# Nanobody mutations against a Rhizobium sigma-70 region 2 protein

The target is an RNA polymerase sigma-70 region 2 domain-containing protein from Rhizobium.

Target sequence: MEQSHESVRENIVTNISRHRRLKAEIEELGPTFRSLAQALCKNPADAEDLVQELMAVTFANLDRFPDGMSLKSWMFENMYDSFRRKFDISK

Starting nanobody, numbered sequentially: EVQLVESGGGLVQPGGSLRLSCAASGFNPDVIEVIGWVRRAPGKGEELVAYIFVFSGITDYADSVKGRFTISADISKNTAYLQMNSLRVEDTAVYYCAKFVDVDEIVTDHWGQGTLVTVSS

Computed backbone of the complex, before any changes:
């Protein structure tokens, strides 16, 4: 009996496993990045906005996270980029 | 014992469009669910065409279809769609819908019967 689904199944299962692990790690890092946002922003409302933007950007690009980079470093880059976009004073 | 039901296949000329539908019995927001479209062309193995993480909206596509095909899900209708534009003869295949569900790190899969797409003059 030849079933041709095995390599497709393996591909999807691998992507599901990666997705699950990264979501859990991002959630574990939540307090760390909330603290960083509070240190970076002058008020709690701006810090919360930054954290929400960070999480949205990180989850939207989860499949592009480089395997050789630490998740914390990648999220810090995302936070810095989000901070510049939300709070750019170059007007 | 819930089945996936594909529809929307048929005969279409090159450059034409079709929309495939994959009706499921429901999506559970408490688990990771993925819908994928897989095709098998005559004399060829299976190709994963596109997939979507139903609740997060993350998608990916085979290079051969990027820019021409769009996968989506309508959670309220328990249905996933594959919009196929700018169809080519080489897109001729049986298209299967597959649903993958991850519960507590155990992934189960369920496959439809397939729907034939023929791209020809």
């Amino acid at each position: 009996m030849e079933q041709s689904h095995e390599s497709v199944r393996e591909n999807i299962v691998t992507n599901i496993s990666r997705h699950r692990r990264l979501k859990a790690e991002i959630e574990e890092l939540g307090p760390t990045f909330r603290s960083l946002a509070q240190a970076l922003c002058k008020n709690p409302a701006d810090a919360e906005d930054l954290v929400q933007e960070l999480m949205a950007v990180t989850f939207a690009n989860l499949d592009r996270f480089p395997d050789g980079m630490s998740l914390k470093s990648w999220m810090f880059e995302n936070m810095y980029d989000s901070f510049r976009r939300k709070f750019d004073i170059s007007k | 014992e819930v089945q996936l039901v594909e529809s929307g296949g048929g005969l279409v000329q090159p450059g034409g469009s079709l929309r495939l539908s994959c009706a499921a019995s429901g999506f559970n927001p408490d688990v990771i669910e993925v819908i994928g479209w897989v095709r098998r062309a005559p004399g060829k193995g299976e190709e994963l065409v596109a997939y979507i993480f139903v609740f997060s909206g993350i998608t990916d596509y085979a290079d051969s279809v990027k820019g021409r095909f769009t996968i989506s899900a309508d959670i309220s209708k328990n249905t996933a769609y594959l919009q196929m534009n700018s169809l080519r003869v080489e897109d001729t295949a049986v298209y299967y819908c597959a649903k993958f569900v991850d519960v507590d790190e155990i992934v189960t899969d369920h496959w439809g019967q397939g729907t034939l797409v023929t791209v020809s003059s």

Every structure here, and every gain, loss or tie in binding, is a computational estimate rather than a measurement.

## CDR2 and the target surface around Asp63

The first variant combines p.Ile58Asn, p.Val107Leu and p.Asp109Glu. In CDR2, Ile58 rests on target Leu62 and Asp63. In CDR3, Val107 meets target Arg9, Val13 and Ile16, and Asp109 forms a salt bridge with that arginine. The mutations render the binder neither more nor less potent in the prediction, so the starting design remains the baseline. Asn58 hydrogen-bonds to target His19, Asp63 and nearby backbone, and Glu109 keeps the bridge, but Leu107 nearly loses contact. Gains and losses may cancel.

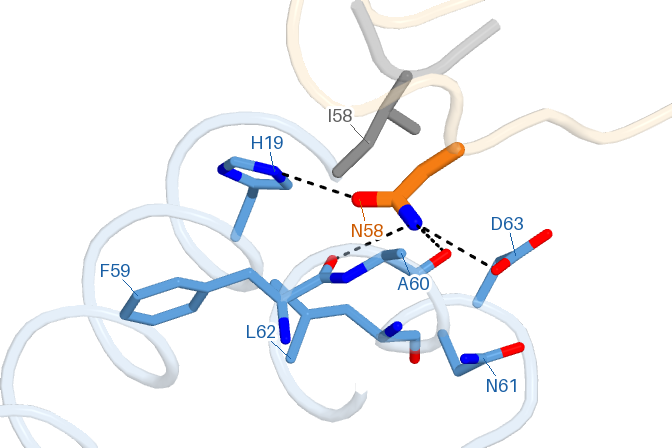
The p.Ile58Asn site, with the old side chain gray, the new one orange, and target residues including His19 and Asp63 blue. Here and below, any dashes link polar atoms that lie close in one sampled model; the description keeps to bonds found in a majority of the models.

Next, p.Ile58Ser and p.Asp109Glu revisit two of those sites alongside p.Val34Trp, where the CDR1 valine touches target Ile12 and Ile16. Following these mutations, predicted binding is greatly enhanced, and all three enter the baseline. Trp34 keeps both isoleucines and hydrogen-bonds to target Asn15, Ser58 and binder Tyr51 bond to target Asp63, and Glu109 retains the bridge. A broader hydrophobic cover and a polar partner for the aspartate may both help, though their contributions cannot be separated.

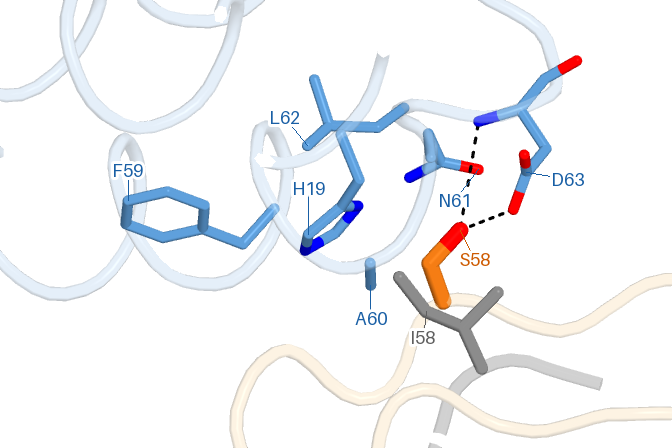
The p.Ile58Ser site with target Ala60, Leu62 and Asp63.

The mutation p.Ser56Glu replaces a CDR2 serine that hydrogen-bonds to target His19 and touches Phe59. Modelled binding improves, and Glu56 is carried forward. It preserves both contacts and reaches target Lys23, making a salt bridge that probably accounts for the gain.

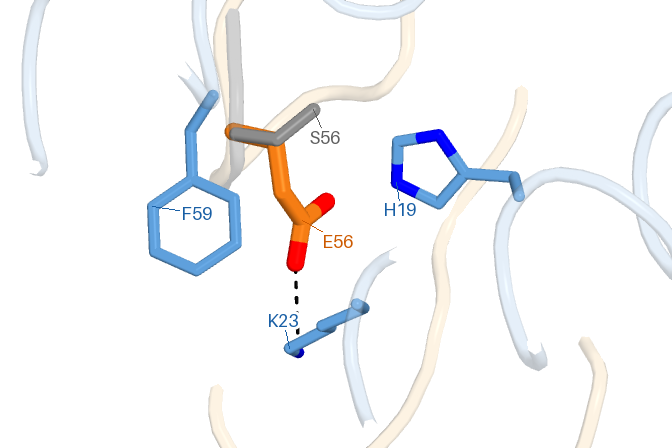
The p.Ser56Glu site with target His19, Lys23 and Phe59.

With p.Ser58Ile, p.Thr59Leu and p.Phe100Val, the affected contacts are Ser58's bonds to target Asp63, Thr59's backbone bond to target Arg64, and the seat of CDR3's Phe100 on target Ile12, Val13 and Ile16. The set is predicted to render the binder far less potent and is dropped. No reliable binding arrangement emerges, so lost hydrogen bonds and reduced hydrophobic bulk are only possible causes.

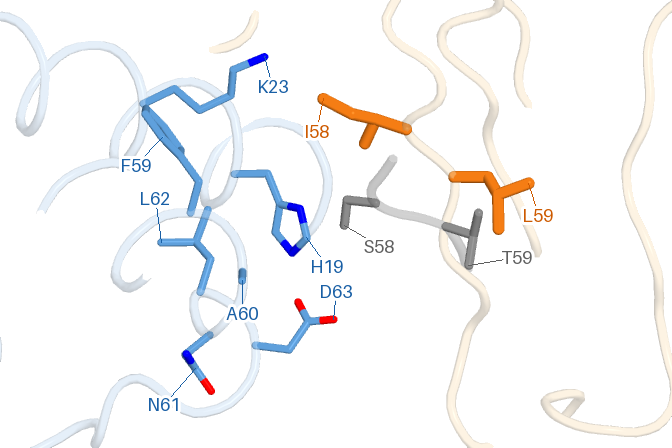
The p.Ser58Ile and p.Thr59Leu sites with target residues Phe59 through Asp63.

Another variant pairs the reversions p.Trp34Val and p.Glu109Asp with p.Glu56Tyr. Trp34 contacts target Ile12, Asn15 and Ile16, while Glu109 and Glu56 bridge to target Arg9 and Lys23 respectively. Following the changes, computed binding is sharply reduced, and the baseline stands. Asp109 still pairs with its arginine, but Val34 cannot bond to the asparagine, and Tyr56 lies against target His19, Phe59 and Leu62 without a salt bridge. The losses at 34 and 56 seem the likelier causes.

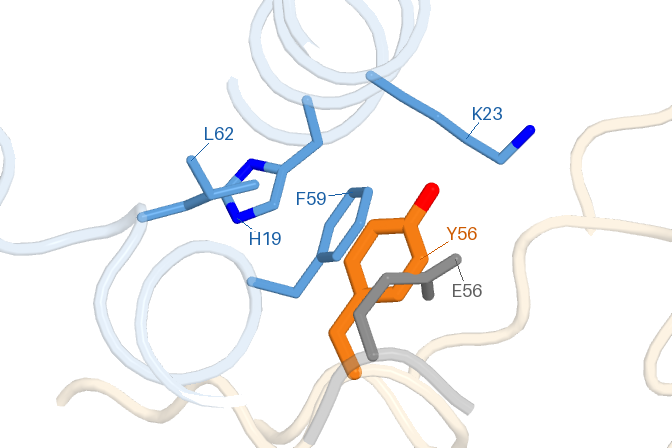
The p.Glu56Tyr site with target His19, Lys23, Phe59 and Leu62.

## The target helix from Arg9 to Lys23

The mutations p.Phe53Arg, p.Phe100Tyr and p.Glu109Arg run along this helix. CDR2's Phe53 lies on target Asn15, Ile16, His19 and Asp63, Phe100 covers the patch around target Ile12, and Glu109 pairs with target Arg9. Predicted binding worsens greatly, and none is kept. The complex cannot be modelled with confidence, though an arginine facing Arg9 would plausibly be repelled.

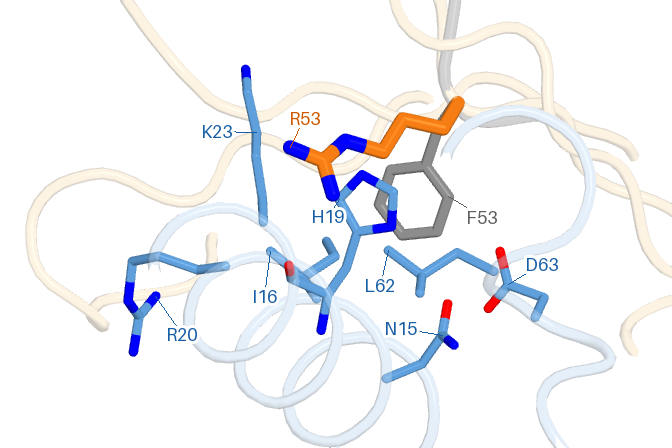
The p.Phe53Arg site, with the variant laid onto the baseline pose, near target Asn15, Ile16 and His19.

On its own, p.Glu105Gly removes a CDR3 side chain that leans on target Arg20. It renders the binder less potent in the model, so the baseline is unchanged. Gly105 only grazes the arginine. In this background, the lost contact or lost negative charge may be the cost.

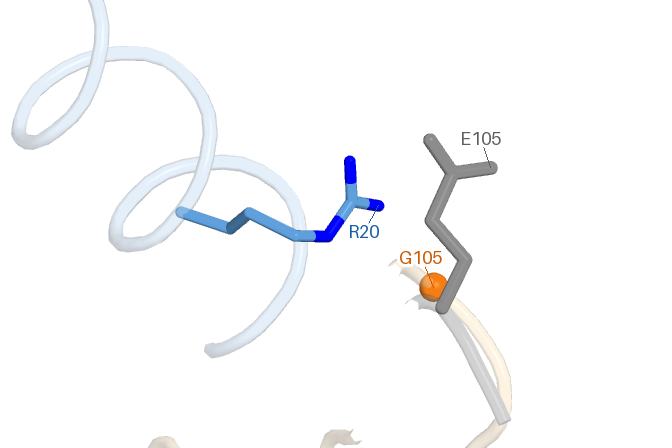
The p.Glu105Gly site with target Arg20.

The single mutation p.Phe53Gln replaces the ring lying on target Asn15, Ile16, His19 and Asp63. Following it, expected binding is greatly reduced, and Phe53 stays. There is no dependable pose to inspect, but a flexible polar amide probably cannot replace the ring's broad packing surface.

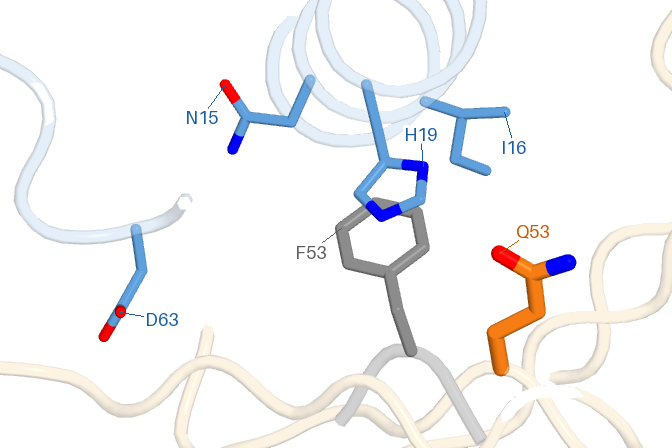
The p.Phe53Gln site with target Asn15, Ile16, His19 and Asp63.

That ring changes again in p.Phe53Asn, joined by p.Glu56Ser and p.Glu105Arg at the glutamates meeting target Lys23 and Arg20. Computed binding with this trio worsens markedly, and it is set aside. Asn53 hydrogen-bonds to target His19 but loses the ring's packing, Ser56 touches only target Phe59, and Arg105 brings positive charge close to target Arg20. Each could contribute.

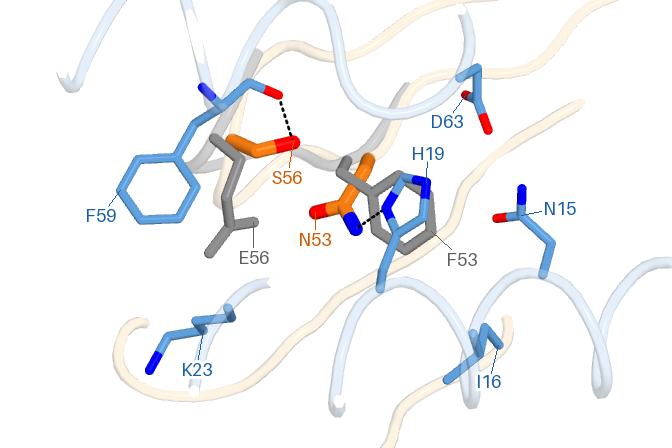
The p.Glu56Ser and p.Phe53Asn sites with target Ile16, His19, Lys23 and Phe59.

Next come p.Glu56Trp, p.Ser58Tyr and p.Asp102Leu, at the polar partners of target Lys23, Asp63 and Arg20 respectively. They are predicted to leave the binder much less potent and are not retained. All three new side chains find packing, and Tyr58 still bonds to the aspartate, but both salt bridges disappear. Binder Asp60 and Lys66 also sit near like charges, target Asp63 and Arg64. Added bulk apparently does not make up for poorer charge pairing.

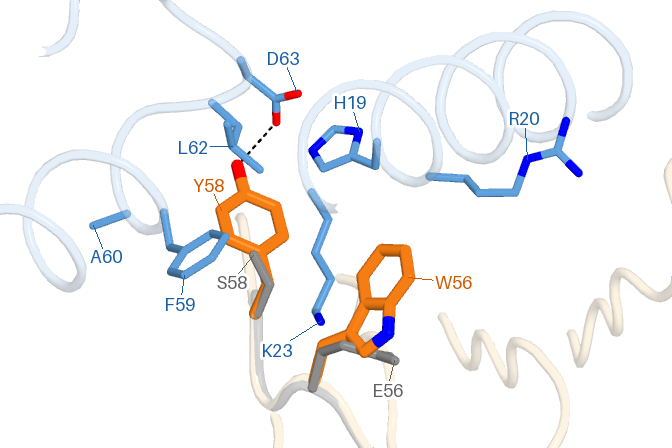
The p.Ser58Tyr and p.Glu56Trp sites, with the old binder laid onto the new pose, near target His19, Lys23 and Asp63.

## The hydrophobic patch at target Ile12 and Ile16

The mutations p.Trp34Met and p.Phe100Ile exchange two rings on these isoleucines, while p.Glu109Gln neutralizes the partner of target Arg9. Following them, modelled binding falls steeply, and the baseline stays. The binder's placement is too uncertain for contacts to explain why.

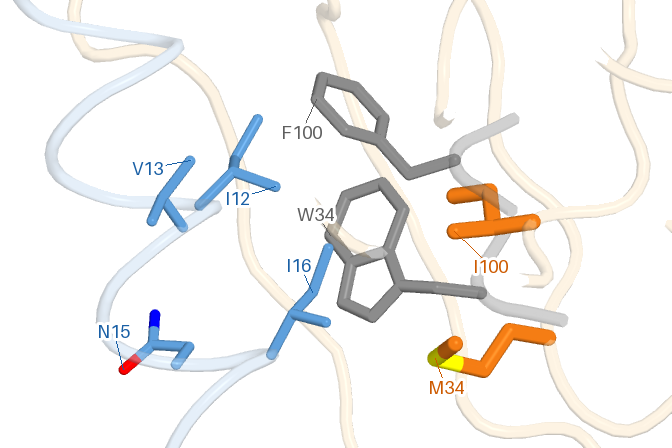
The p.Trp34Met and p.Phe100Ile sites with target Ile12, Val13, Asn15 and Ile16.

Taken alone, p.Phe100Ile changes just the ring on target Ile12, Val13 and Ile16. Predicted binding worsens greatly, so Phe100 remains. Ile100 reaches both isoleucines but misses the valine. Trp34 also loses its bond to target Asn15, and Phe53 its contact with target Asp63. The ring's shape seems to matter beyond its hydrophobicity, perhaps by seating neighbouring loops.

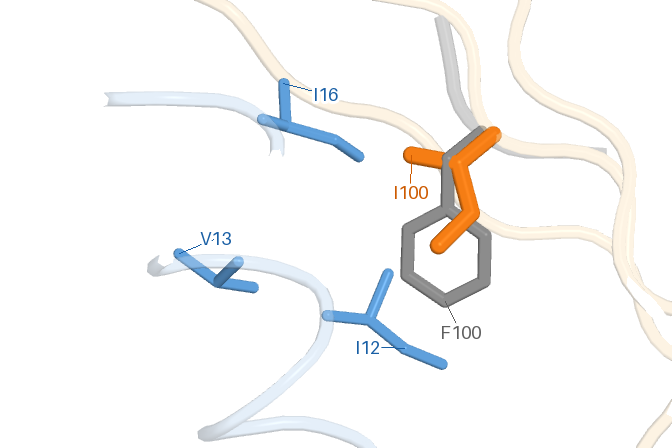
The p.Phe100Ile site with target Ile12, Val13 and Ile16.

The same two rings change in p.Trp34Met and p.Phe100Gly, now with p.Gly57Trp at a glycine that only brushes target Ala60. These render the binder far less potent in the calculation and are discarded. Met34 still touches the isoleucines, but Gly100 hardly does, and Trp57 gains no real contact. A gap over the hydrophobic patch is a likely contributor.

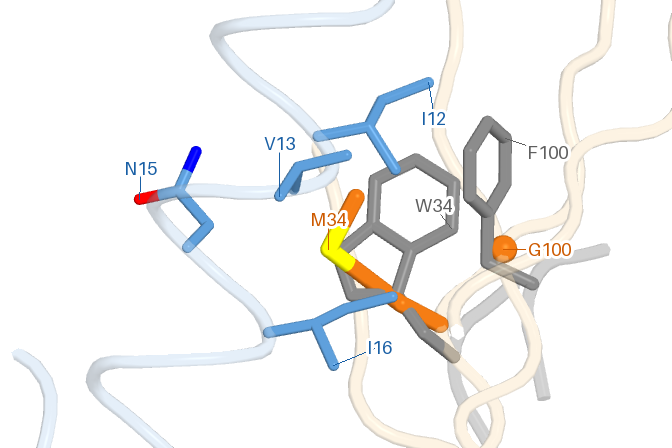
The p.Trp34Met and p.Phe100Gly sites with target Ile12, Val13, Asn15 and Ile16.

## The loops around target His19, Arg20 and Asp63

The mutation p.Glu56Lys reverses the charge of the residue contacting target His19, Lys23 and Phe59. Following it, predicted binding is reduced, and Glu56 is kept. Lys56 finds a salt bridge with target Glu27 but gives up the Lys23 bridge and His19 bond, while binder Ser58 and Thr59 lose backbone-mediated bonds. The new pairing apparently repays only part of that.

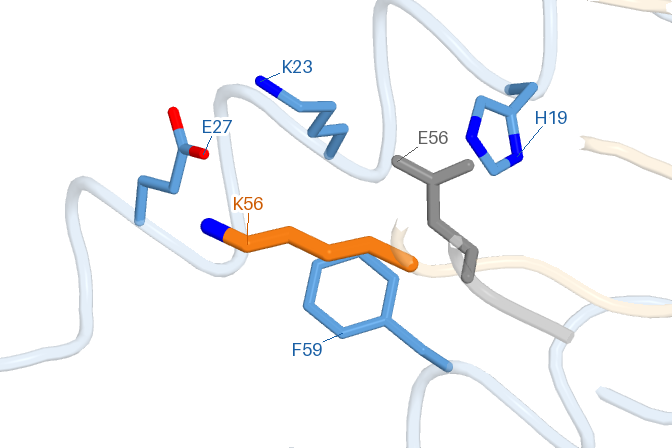
The p.Glu56Lys site with target His19, Lys23, Glu27 and Phe59.

In the next variant, p.Ile32Thr alters a CDR1 contact with target His19 and Arg20, while p.Phe53Met and p.Phe100Met replace the phenylalanines that share target Ile16. Computed binding worsens severely, leaving the baseline in place. No convincing complex results, although the outcome fits a need for rigid rings at 53 and 100.

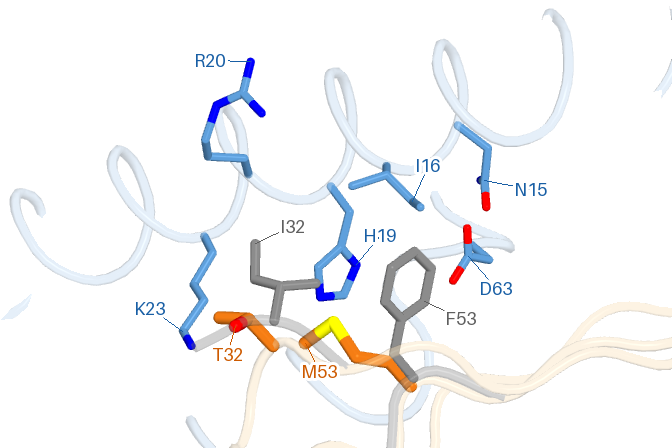
The p.Ile32Thr and p.Phe53Met sites, with the variant laid onto the baseline pose, near target Ile16, His19 and Arg20.

Another combination is p.Tyr51His, p.Val103Ile and p.Glu105Gly. Tyr51 hydrogen-bonds to target Asn15 and Asp63, Val103 has no persistent target contact, and Glu105 leans on target Arg20. The mutations render the binder more potent in the prediction, and all join the baseline. His51 keeps the aspartate contact, Ile103 remains without a steady partner, and Gly105 scarcely reaches the arginine. Binder Arg40 gains a bond to the backbone of target Ser4, and Ser58 touches target Ala60, while Trp34 loses its bond to target Asn15. Since p.Glu105Gly alone is unfavourable, one or both companions probably compensate, perhaps through a small shift in seating. The contacts do not settle this.

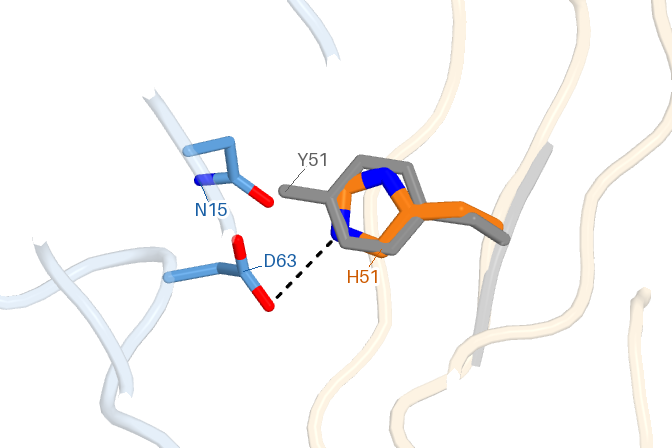
The p.Tyr51His site with target Asn15 and Asp63.

On this baseline, p.Phe53Ser, p.Thr59His and p.Asp102Ala change the ring beside target His19, the backbone partner of target Arg64 and the acid paired with target Arg20. Following them, expected binding is greatly reduced, and they are dropped. Without a trustworthy pose, lost ring packing and a missing salt bridge remain inferred causes.

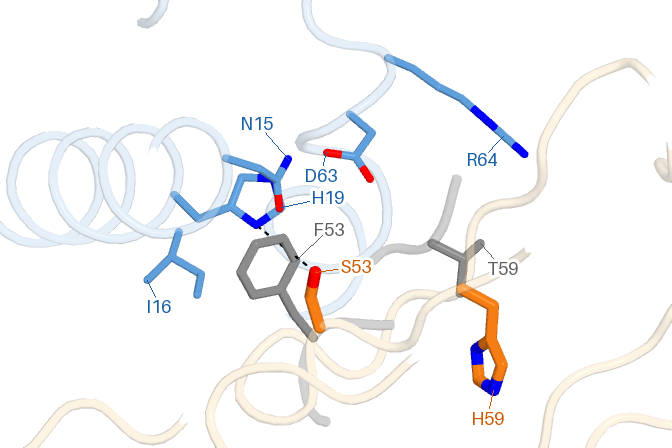
The p.Phe53Ser and p.Thr59His sites with target Ile16, His19, Asp63 and Arg64.

## The whole interface

The best design carries p.Val34Trp, p.Tyr51His, p.Ser56Glu, p.Ile58Ser, p.Val103Ile, p.Glu105Gly and p.Asp109Glu. It is predicted to bind far better than the start, with a confidently modelled interface.

Its sequence is: EVQLVESGGGLVQPGGSLRLSCAASGFNPDVIEWIGWVRRAPGKGEELVAHIFVFEGSTDYADSVKGRFTISADISKNTAYLQMNSLRVEDTAVYYCAKFVDIDGIVTEHWGQGTLVTVSS

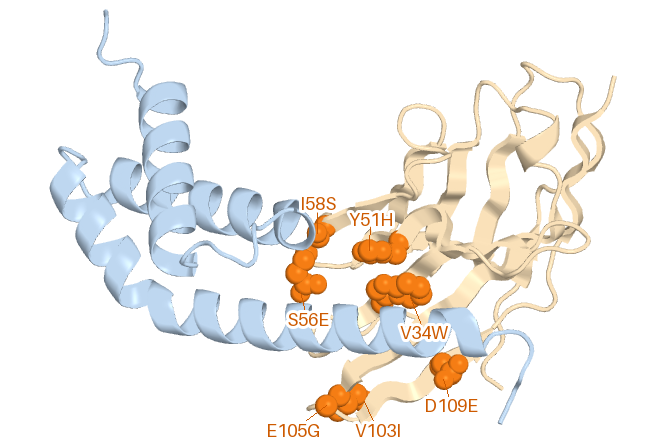
The final complex, with the target pale blue, the binder pale orange, and side chains that differ from the start as orange spheres.

The predictions favor aromatic cover of the target helix from Ile12 to His19. Binder Phe53 and Phe100 have the clearest support, since a single substitution at either is very costly. Trp34 shares that surface, although it is never tested alone.

Around this core, they favor acids facing the target's basic residues: binder Glu56 for Lys23, Asp102 for Arg20, and Glu or Asp at 109 for Arg9. Only Glu56 is supported by isolated mutations. Near target Asp63, the favored design uses the hydrogen-bonding side chains of Ser58 and His51, each introduced in combination with other changes.

The models argue against trading the phenylalanines for aliphatic or polar residues, and against placing positive charge opposite the target's basic helix. Less directly, they also disfavor bulky hydrophobic replacements for the binder's polar contacts at 56, 58 and 102.